# A nanobody against an actinomycete glycosyltransferase

An arginine sits on a helix near the end of the target chain, offering a binder both a positive charge and a long aliphatic stem. The target is a glycosyltransferase family 2 protein from Actinomycetes, possibly a single domain of it, and the binder is a nanobody. All structures here are modeled, so every effect on binding is a prediction rather than a measurement.

Target sequence: MTEVADRVTVVMITHNRRAELERTLKHMTSLSDEAPIVLVDNASTDGTVEMVRDLFPEVRLLALSENLGGVARNRAVDIVTTPYVAFCDDDTRWQEGALSLGAARLDA

Starting nanobody: QVQLVESGGGLVQAGGSLRLSCAASGYTDSIGWVGWFRQAPGKEREGVAAMDYKYGLTLYADSVKGRFTISRDKGKNTVYLQMDSLKPEDTATYYCAADHVYSESGEWEHWGQGTQVTVSS

Backbone model:
């Protein structure tokens, strides 16, 4: 169990960007930090929910019945149990180790 | 050689909003991470928000998640903290901080002098 997985939860939102989200989740789930990912789906109709359930069962998916835009990320905030929250878009890809550095910076 | 100056603090009622600014000057090309900290009287300083200045990854403490947003304007060398839904417990002196891209120590190399935020009930 990595220390980052106990300290940081990643929150991501998406709407009708199945292909881009798949690429991003492949990258994010390949990182060694194993941080929990909460994905908020803004009522996609392009197969996004099905793709996530099939390919990324480790991702906590919140499938909304309507598109709330950027504020959809707030639906994830109440279920986060780690001391830090990292927000990213469905096309954001950061380097190995970035979450650990960010958490260490906040601990200072 | 990097100098940080905070502004935007003040007195605000609970539920209100403030936007803090942190202007960076000097040799800013090497800034790696920027962050906001706060310290209330009699308490230890605590981290509030941090950002990878170049790539924009943002992290937040649980106590401010969903209410505070860190951002930057690279053209002005300025970092912001947008504070919404303020609570009396957010009352503190707020400091901005920065480190170099090559720092691995985990210590912040540059600190501002602070700006006071007071949230009344």

Numbering runs sequentially along each chain, not by an antibody scheme. Target residues are labeled as such, and all others belong to the nanobody. Each variant is built on and compared with the incumbent, the best design so far.

At the start, T58, Y60 and D62 form backbone hydrogen bonds with target F87, V85 and P83, along a strand and the loop before it. L57 of CDR2 rests against target W94, A98 and L99, while W33 of CDR1 and D99 and W108 of CDR3 surround the arginine, target R105.

## The strand edge and the arginine

The first variant, T58→W, is predicted to boost binding and becomes the incumbent. Position 58 keeps its backbone hydrogen bond to target F87, and the indole adds no steady contact. The gains lie elsewhere: G47 hydrogen-bonds to the backbone of target L106, and Y55 meets target Q95 and A98. The benefit may therefore come from how the nanobody settles.

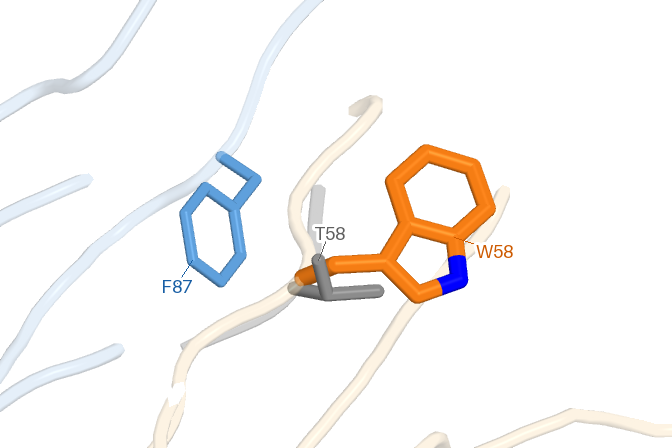
T58→W beside target F87, with the old side chain in gray, the new one in orange and target residues in blue. Each close-up shows one of several predicted models, with close polar atoms joined by dashes; the text goes by what most predictions agree on, which may be fewer bonds.

D99→G is predicted to diminish binding and is dropped. Glycine gives up the salt bridge and packing with target R105. D52 picks up a salt bridge to that arginine, but S103 loses its hydrogen bond to it and W33 slips off target L101 and G102. In this setting, the rearrangement apparently falls short of replacing the aspartate.

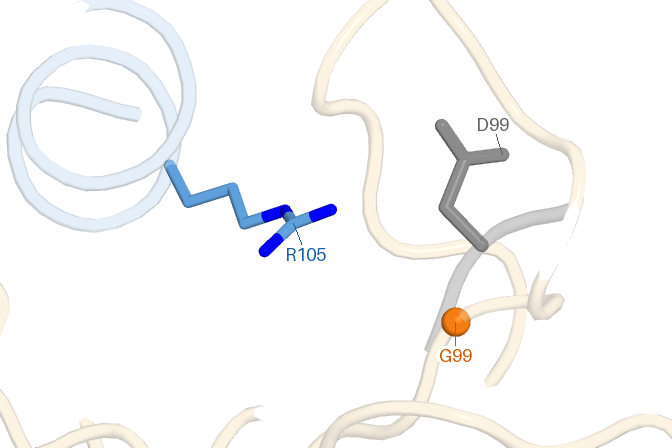
D99→G near target R105.

## CDR2 and the patch around target W94

With Y55→G/L57→F, predicted binding is boosted, and both substitutions are carried forward. Position 55 gives up its contacts with target Q95, A98 and L101. F57 covers target W94 and A98, as the leucine does, and also reaches target L99, while W58 now lies against target R73, F87 and C88. An aromatic ring plausibly suits this nonpolar patch, though removing the tyrosine may matter too.

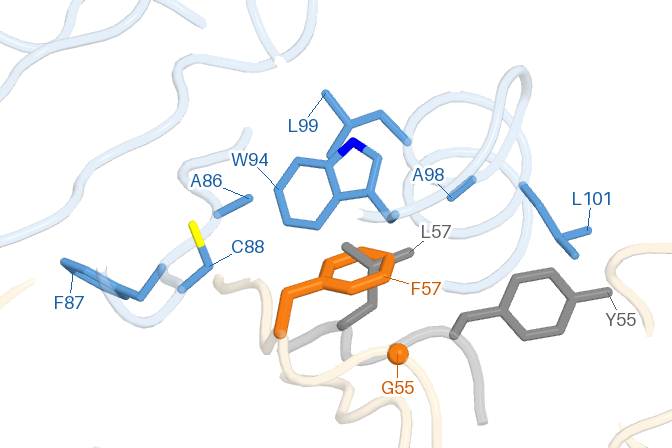
Y55→G/L57→F with target W94, A98, L99, L101 and nearby residues.

F57→W/H100→W leaves predicted binding essentially unchanged, so the incumbent stays. The larger ring at 57 extends to target A86 and C88, but W58 loses target C88. Either side chain at 100 only grazes target R105. The patch seems to accommodate extra bulk without rewarding it.

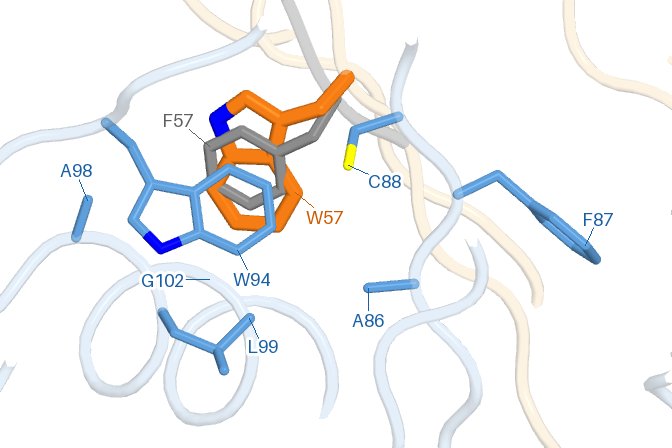
F57→W among target A86, C88, W94, A98 and L99.

The model expects G56→E/S103→D to diminish binding, and it is set aside. E56 gains packing and a backbone hydrogen bond with target T92, and D103 keeps the serine's backbone bond to target R105, but W58 leaves target R73. Losing glycine's flexibility or adding charge could outweigh the new contacts.

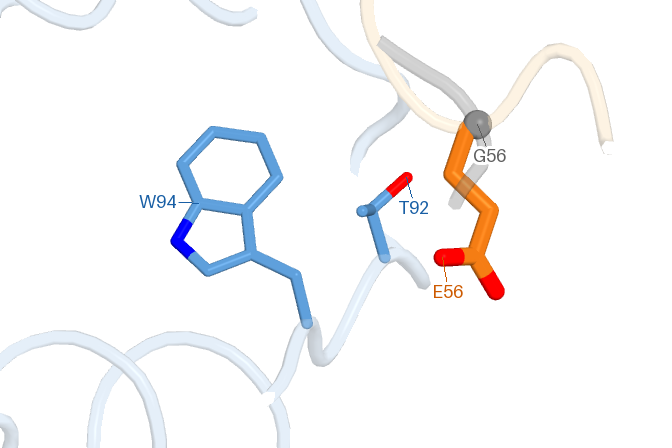
G56→E near target T92 and W94.

## Along the target helix

G55→S/L59→E is predicted to diminish binding sharply. The model cannot place this nanobody reliably, so there are no new contacts to read. In the incumbent, L59 lies between target A86 on the strand and target G102 on the helix. Burying a carboxylate there would probably be costly, although the serine may share the blame.

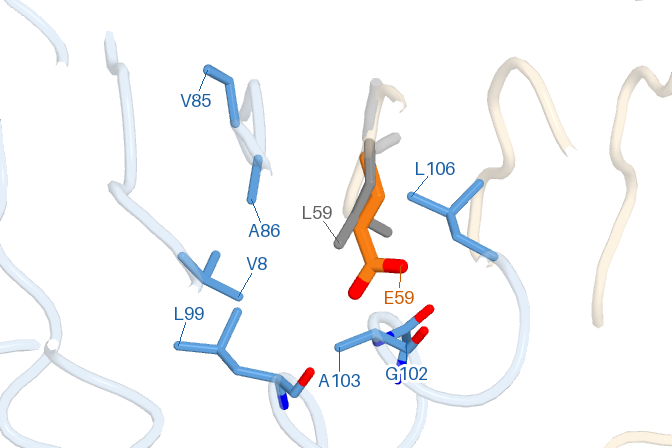
L59→E among target V8, A86, G102 and L106.

A steep drop in predicted binding also follows D99→Q, with no trustworthy model of the complex. Glutamine lacks the charge for a salt bridge to target R105. So does glycine, which costs less, so accommodating the longer side chain may be part of the problem.

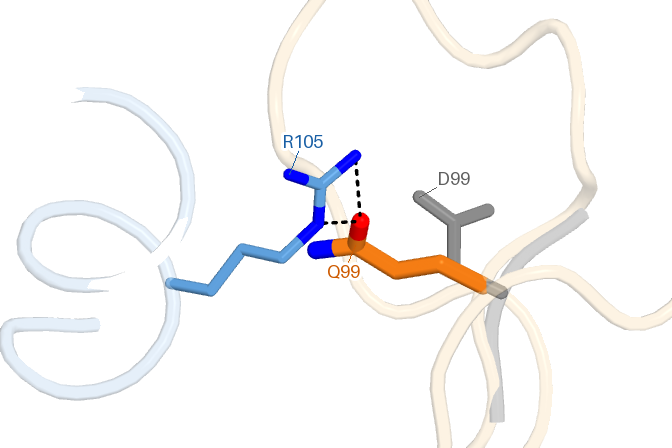
D99→Q beside target R105.

L59→V/W108→D is predicted to diminish binding severely, again leaving the binding geometry uncertain. Valine shortens the side chain facing target A86 and G102, and aspartate removes the indole that lies along target R105 and hydrogen-bonds to its backbone. Either loss could be responsible.

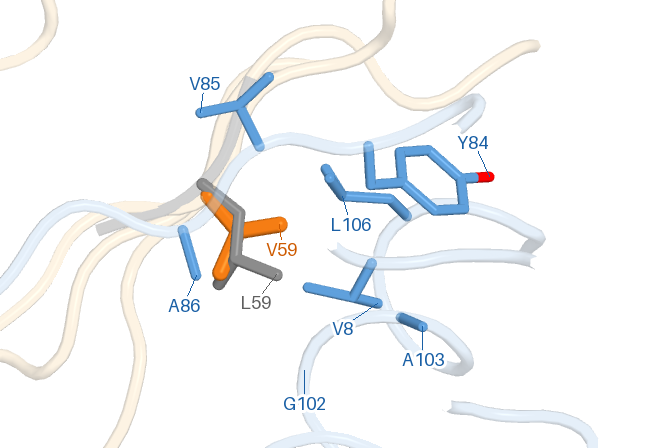
L59→V among target V8, Y84, A86, G102 and L106.

W33→E makes little difference to predicted binding and is not kept. Glutamate still touches target R105, without forming a salt bridge, and lets go of target G102. D99 and S103 also lose contacts with the arginine, while L59 gains target Y84. The indole at 33 appears dispensable.

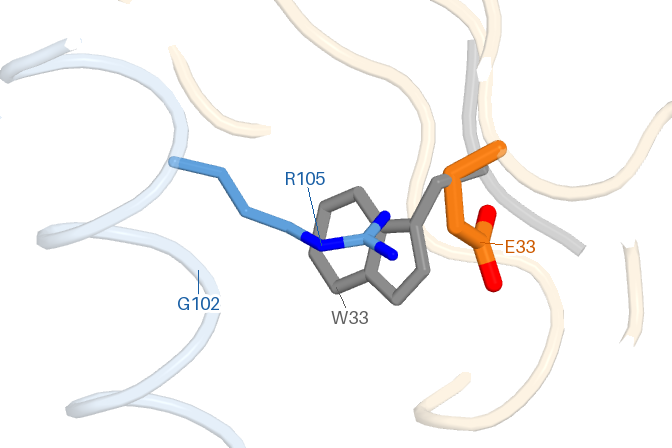
W33→E beside target G102 and R105.

For G56→R/G106→P, the prediction is diminished binding. R56 reaches target T92 and P106 meets target A104 and R105, where the glycines make only glancing contact. However, F37 loses target A108 and W58 loses target R73. Both substitutions restrict the backbone, which may shift the loops unfavorably.

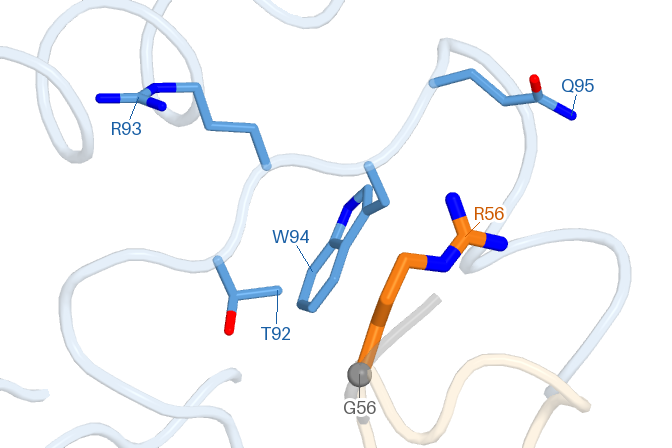
G56→R near target T92, R93, W94 and Q95.

D99→G/G106→D is predicted to boost binding and takes over as incumbent. The salt bridge from position 99 disappears, while D106 settles against target A104 and R105. It is tempting to say that the acid has simply moved, but D106 forms no salt bridge. CDR2 has also changed since D99→G was tried alone, so the two results do not isolate the contribution of D106.

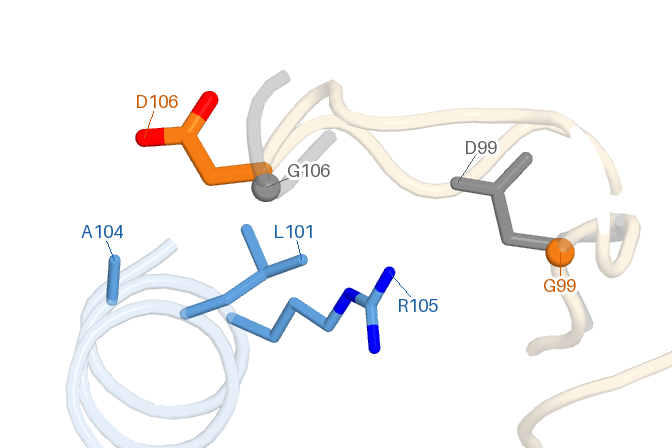
D99→G/G106→D with target L101, A104 and R105.

## Where CDR2 and CDR3 flank the helix

G55→S/F57→E is expected to diminish binding greatly. S55 finds no lasting partner. E57 touches target T92 and W94 and hydrogen-bonds to the latter's backbone, but abandons target A98 and L99, while W58 loses target R73 and C88. A charged group is probably a poor cover for this nonpolar surface.

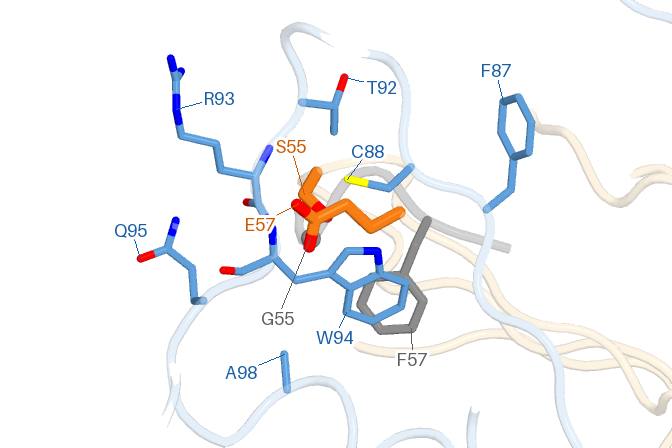
G55→S/F57→E near target T92, W94 and A98.

The reversion W58→T has no appreciable effect on predicted binding, and the incumbent retains W58. Packing against target R73, F87 and C88 disappears, while the backbone hydrogen bond to target F87 survives. The tryptophan's early advantage evidently depends on the surrounding sequence.

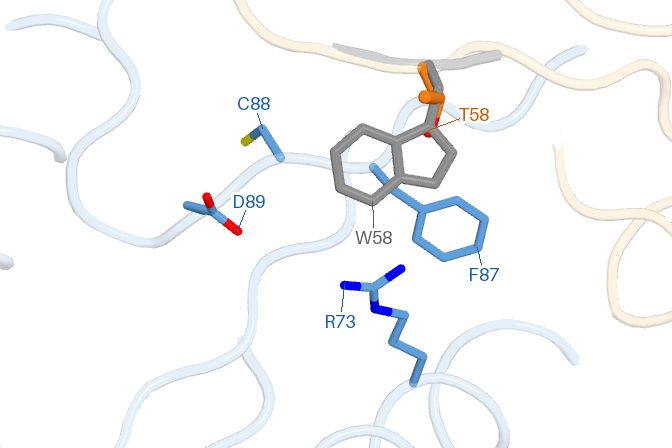
W58→T with target R73, F87, C88 and D89.

F57→Y/D106→Y is predicted to diminish binding markedly. Y57 keeps the phenylalanine's contacts and adds a hydrogen bond to the backbone of target A98, while Y106 only brushes target A104 and R105. Burying a hydroxyl or fitting a bulky ring into CDR3 could be costly, but the contacts do not explain so large a drop.

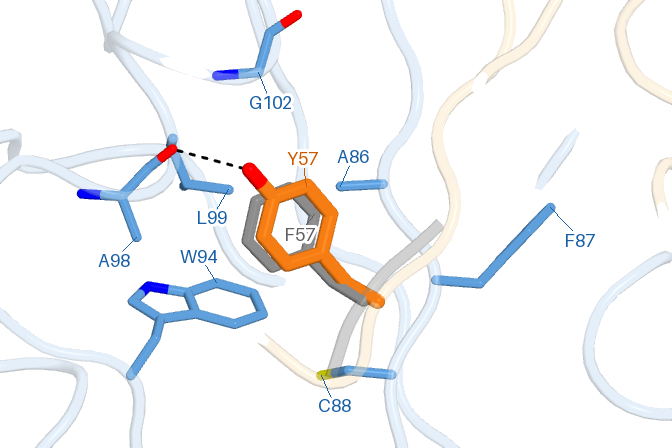
F57→Y among target W94, A98, L99 and G102.

Predicted binding holds roughly steady with D106→G, which is not adopted. Position 106 loses its packing on target A104 and R105, and W58 releases target R73. The aspartate thus seems to contribute little, and with the current CDR2, glycine at 99 works without a replacement acid at 106.

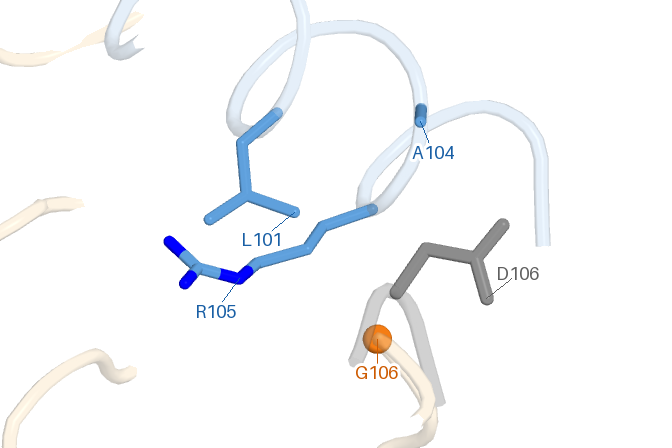
D106→G beside target L101, A104 and R105.

F57→G/S105→A is predicted to diminish binding substantially. Without its ring, position 57 leaves target A98 and L99 and scarcely reaches target W94. Nanobody position 105 stays peripheral as either serine or alanine. W33 gains target W94, and E104 and E107 gain backbone hydrogen bonds to target R105, but these apparently cannot compensate. The missing ring is the likelier cause.

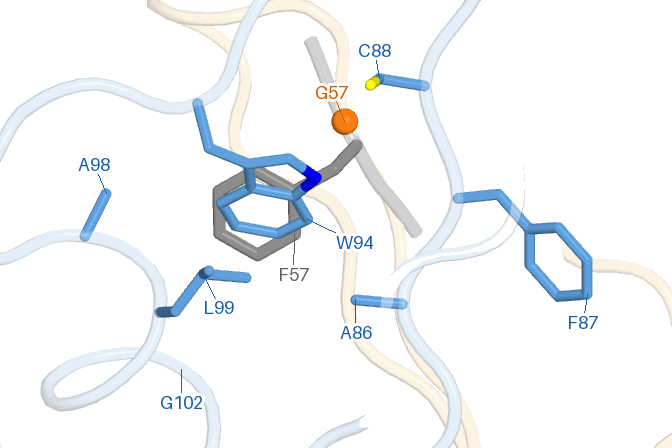
F57→G among target F87, W94, A98 and L99.

G55→T/F57→H brings a large predicted loss of binding. T55 makes no steady contact, and H57 lies against target R93 and W94, away from target A98 and L99. K65 also loses its hydrogen bonds to the backbone of target V77 and V80. A polar ring may suit the patch poorly, though the threonine could also distort the loop.

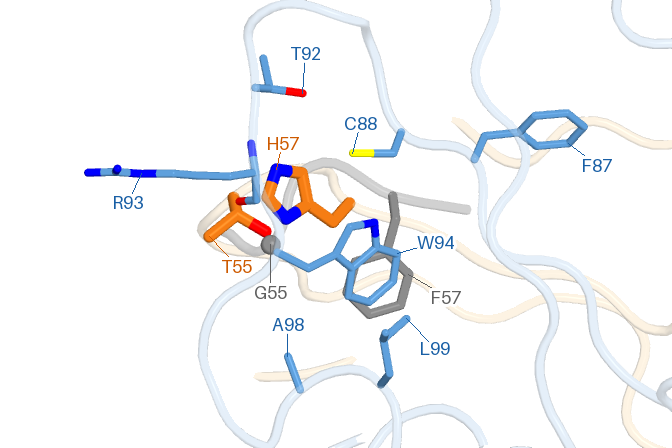
G55→T/F57→H near target R93, W94, A98 and L99.

E104→T is predicted to leave binding about where it is, and the incumbent stands. Both side chains merely skim target L101, consistent with a position at the edge of the interface.

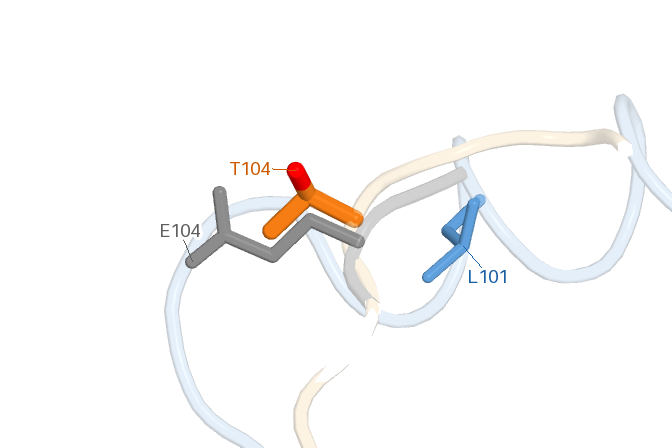
E104→T near target L101.

## What this target asks of a binder

The best design overall carries Y55→G/L57→F/T58→W/D99→G/G106→D. It is predicted to bind far better than the starting nanobody, and its interface is modeled with confidence.

Final nanobody: QVQLVESGGGLVQAGGSLRLSCAASGYTDSIGWVGWFRQAPGKEREGVAAMDYKGGFWLYADSVKGRFTISRDKGKNTVYLQMDSLKPEDTATYYCAAGHVYSESDEWEHWGQGTQVTVSS

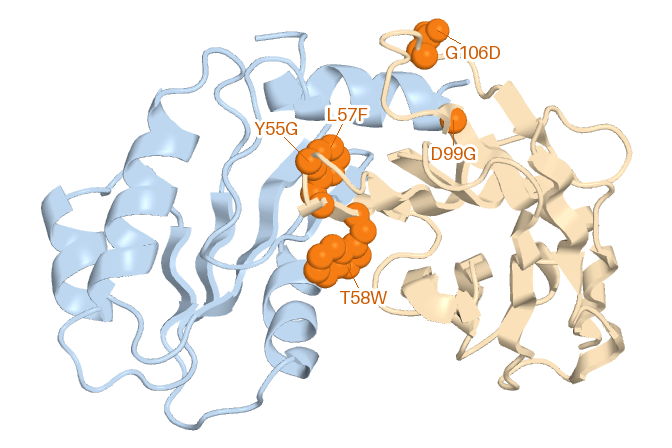
The final complex, with the target in pale blue, the nanobody in pale orange and side chains that differ from the start as orange spheres.

The predictions favor a large hydrophobic side chain at 57, phenylalanine or possibly tryptophan, over target W94, A98 and L99. They also favor keeping L59 against target A86, G102 and L106. Backbone hydrogen bonds from positions 58, 60 and 62 line the target's strand edge, with K65 reaching the backbone of target V77 and V80.

In the final model, target R105 forms a salt bridge with D52 and contacts W33, S103, D106 and W108. The tryptophan at 108 looks worth preserving, whereas positions 33, 58, 104 and 106 each tolerate at least one alternative. Position 99 can be glycine alongside the final CDR2.

The predictions disfavor glutamine at 99, polar groups or glycine at 57, a charged or shorter side chain at 59, and replacing the glycines at 55 and 56. Apart from the glutamine, these warnings come from paired substitutions, so the individual culprits remain inferences.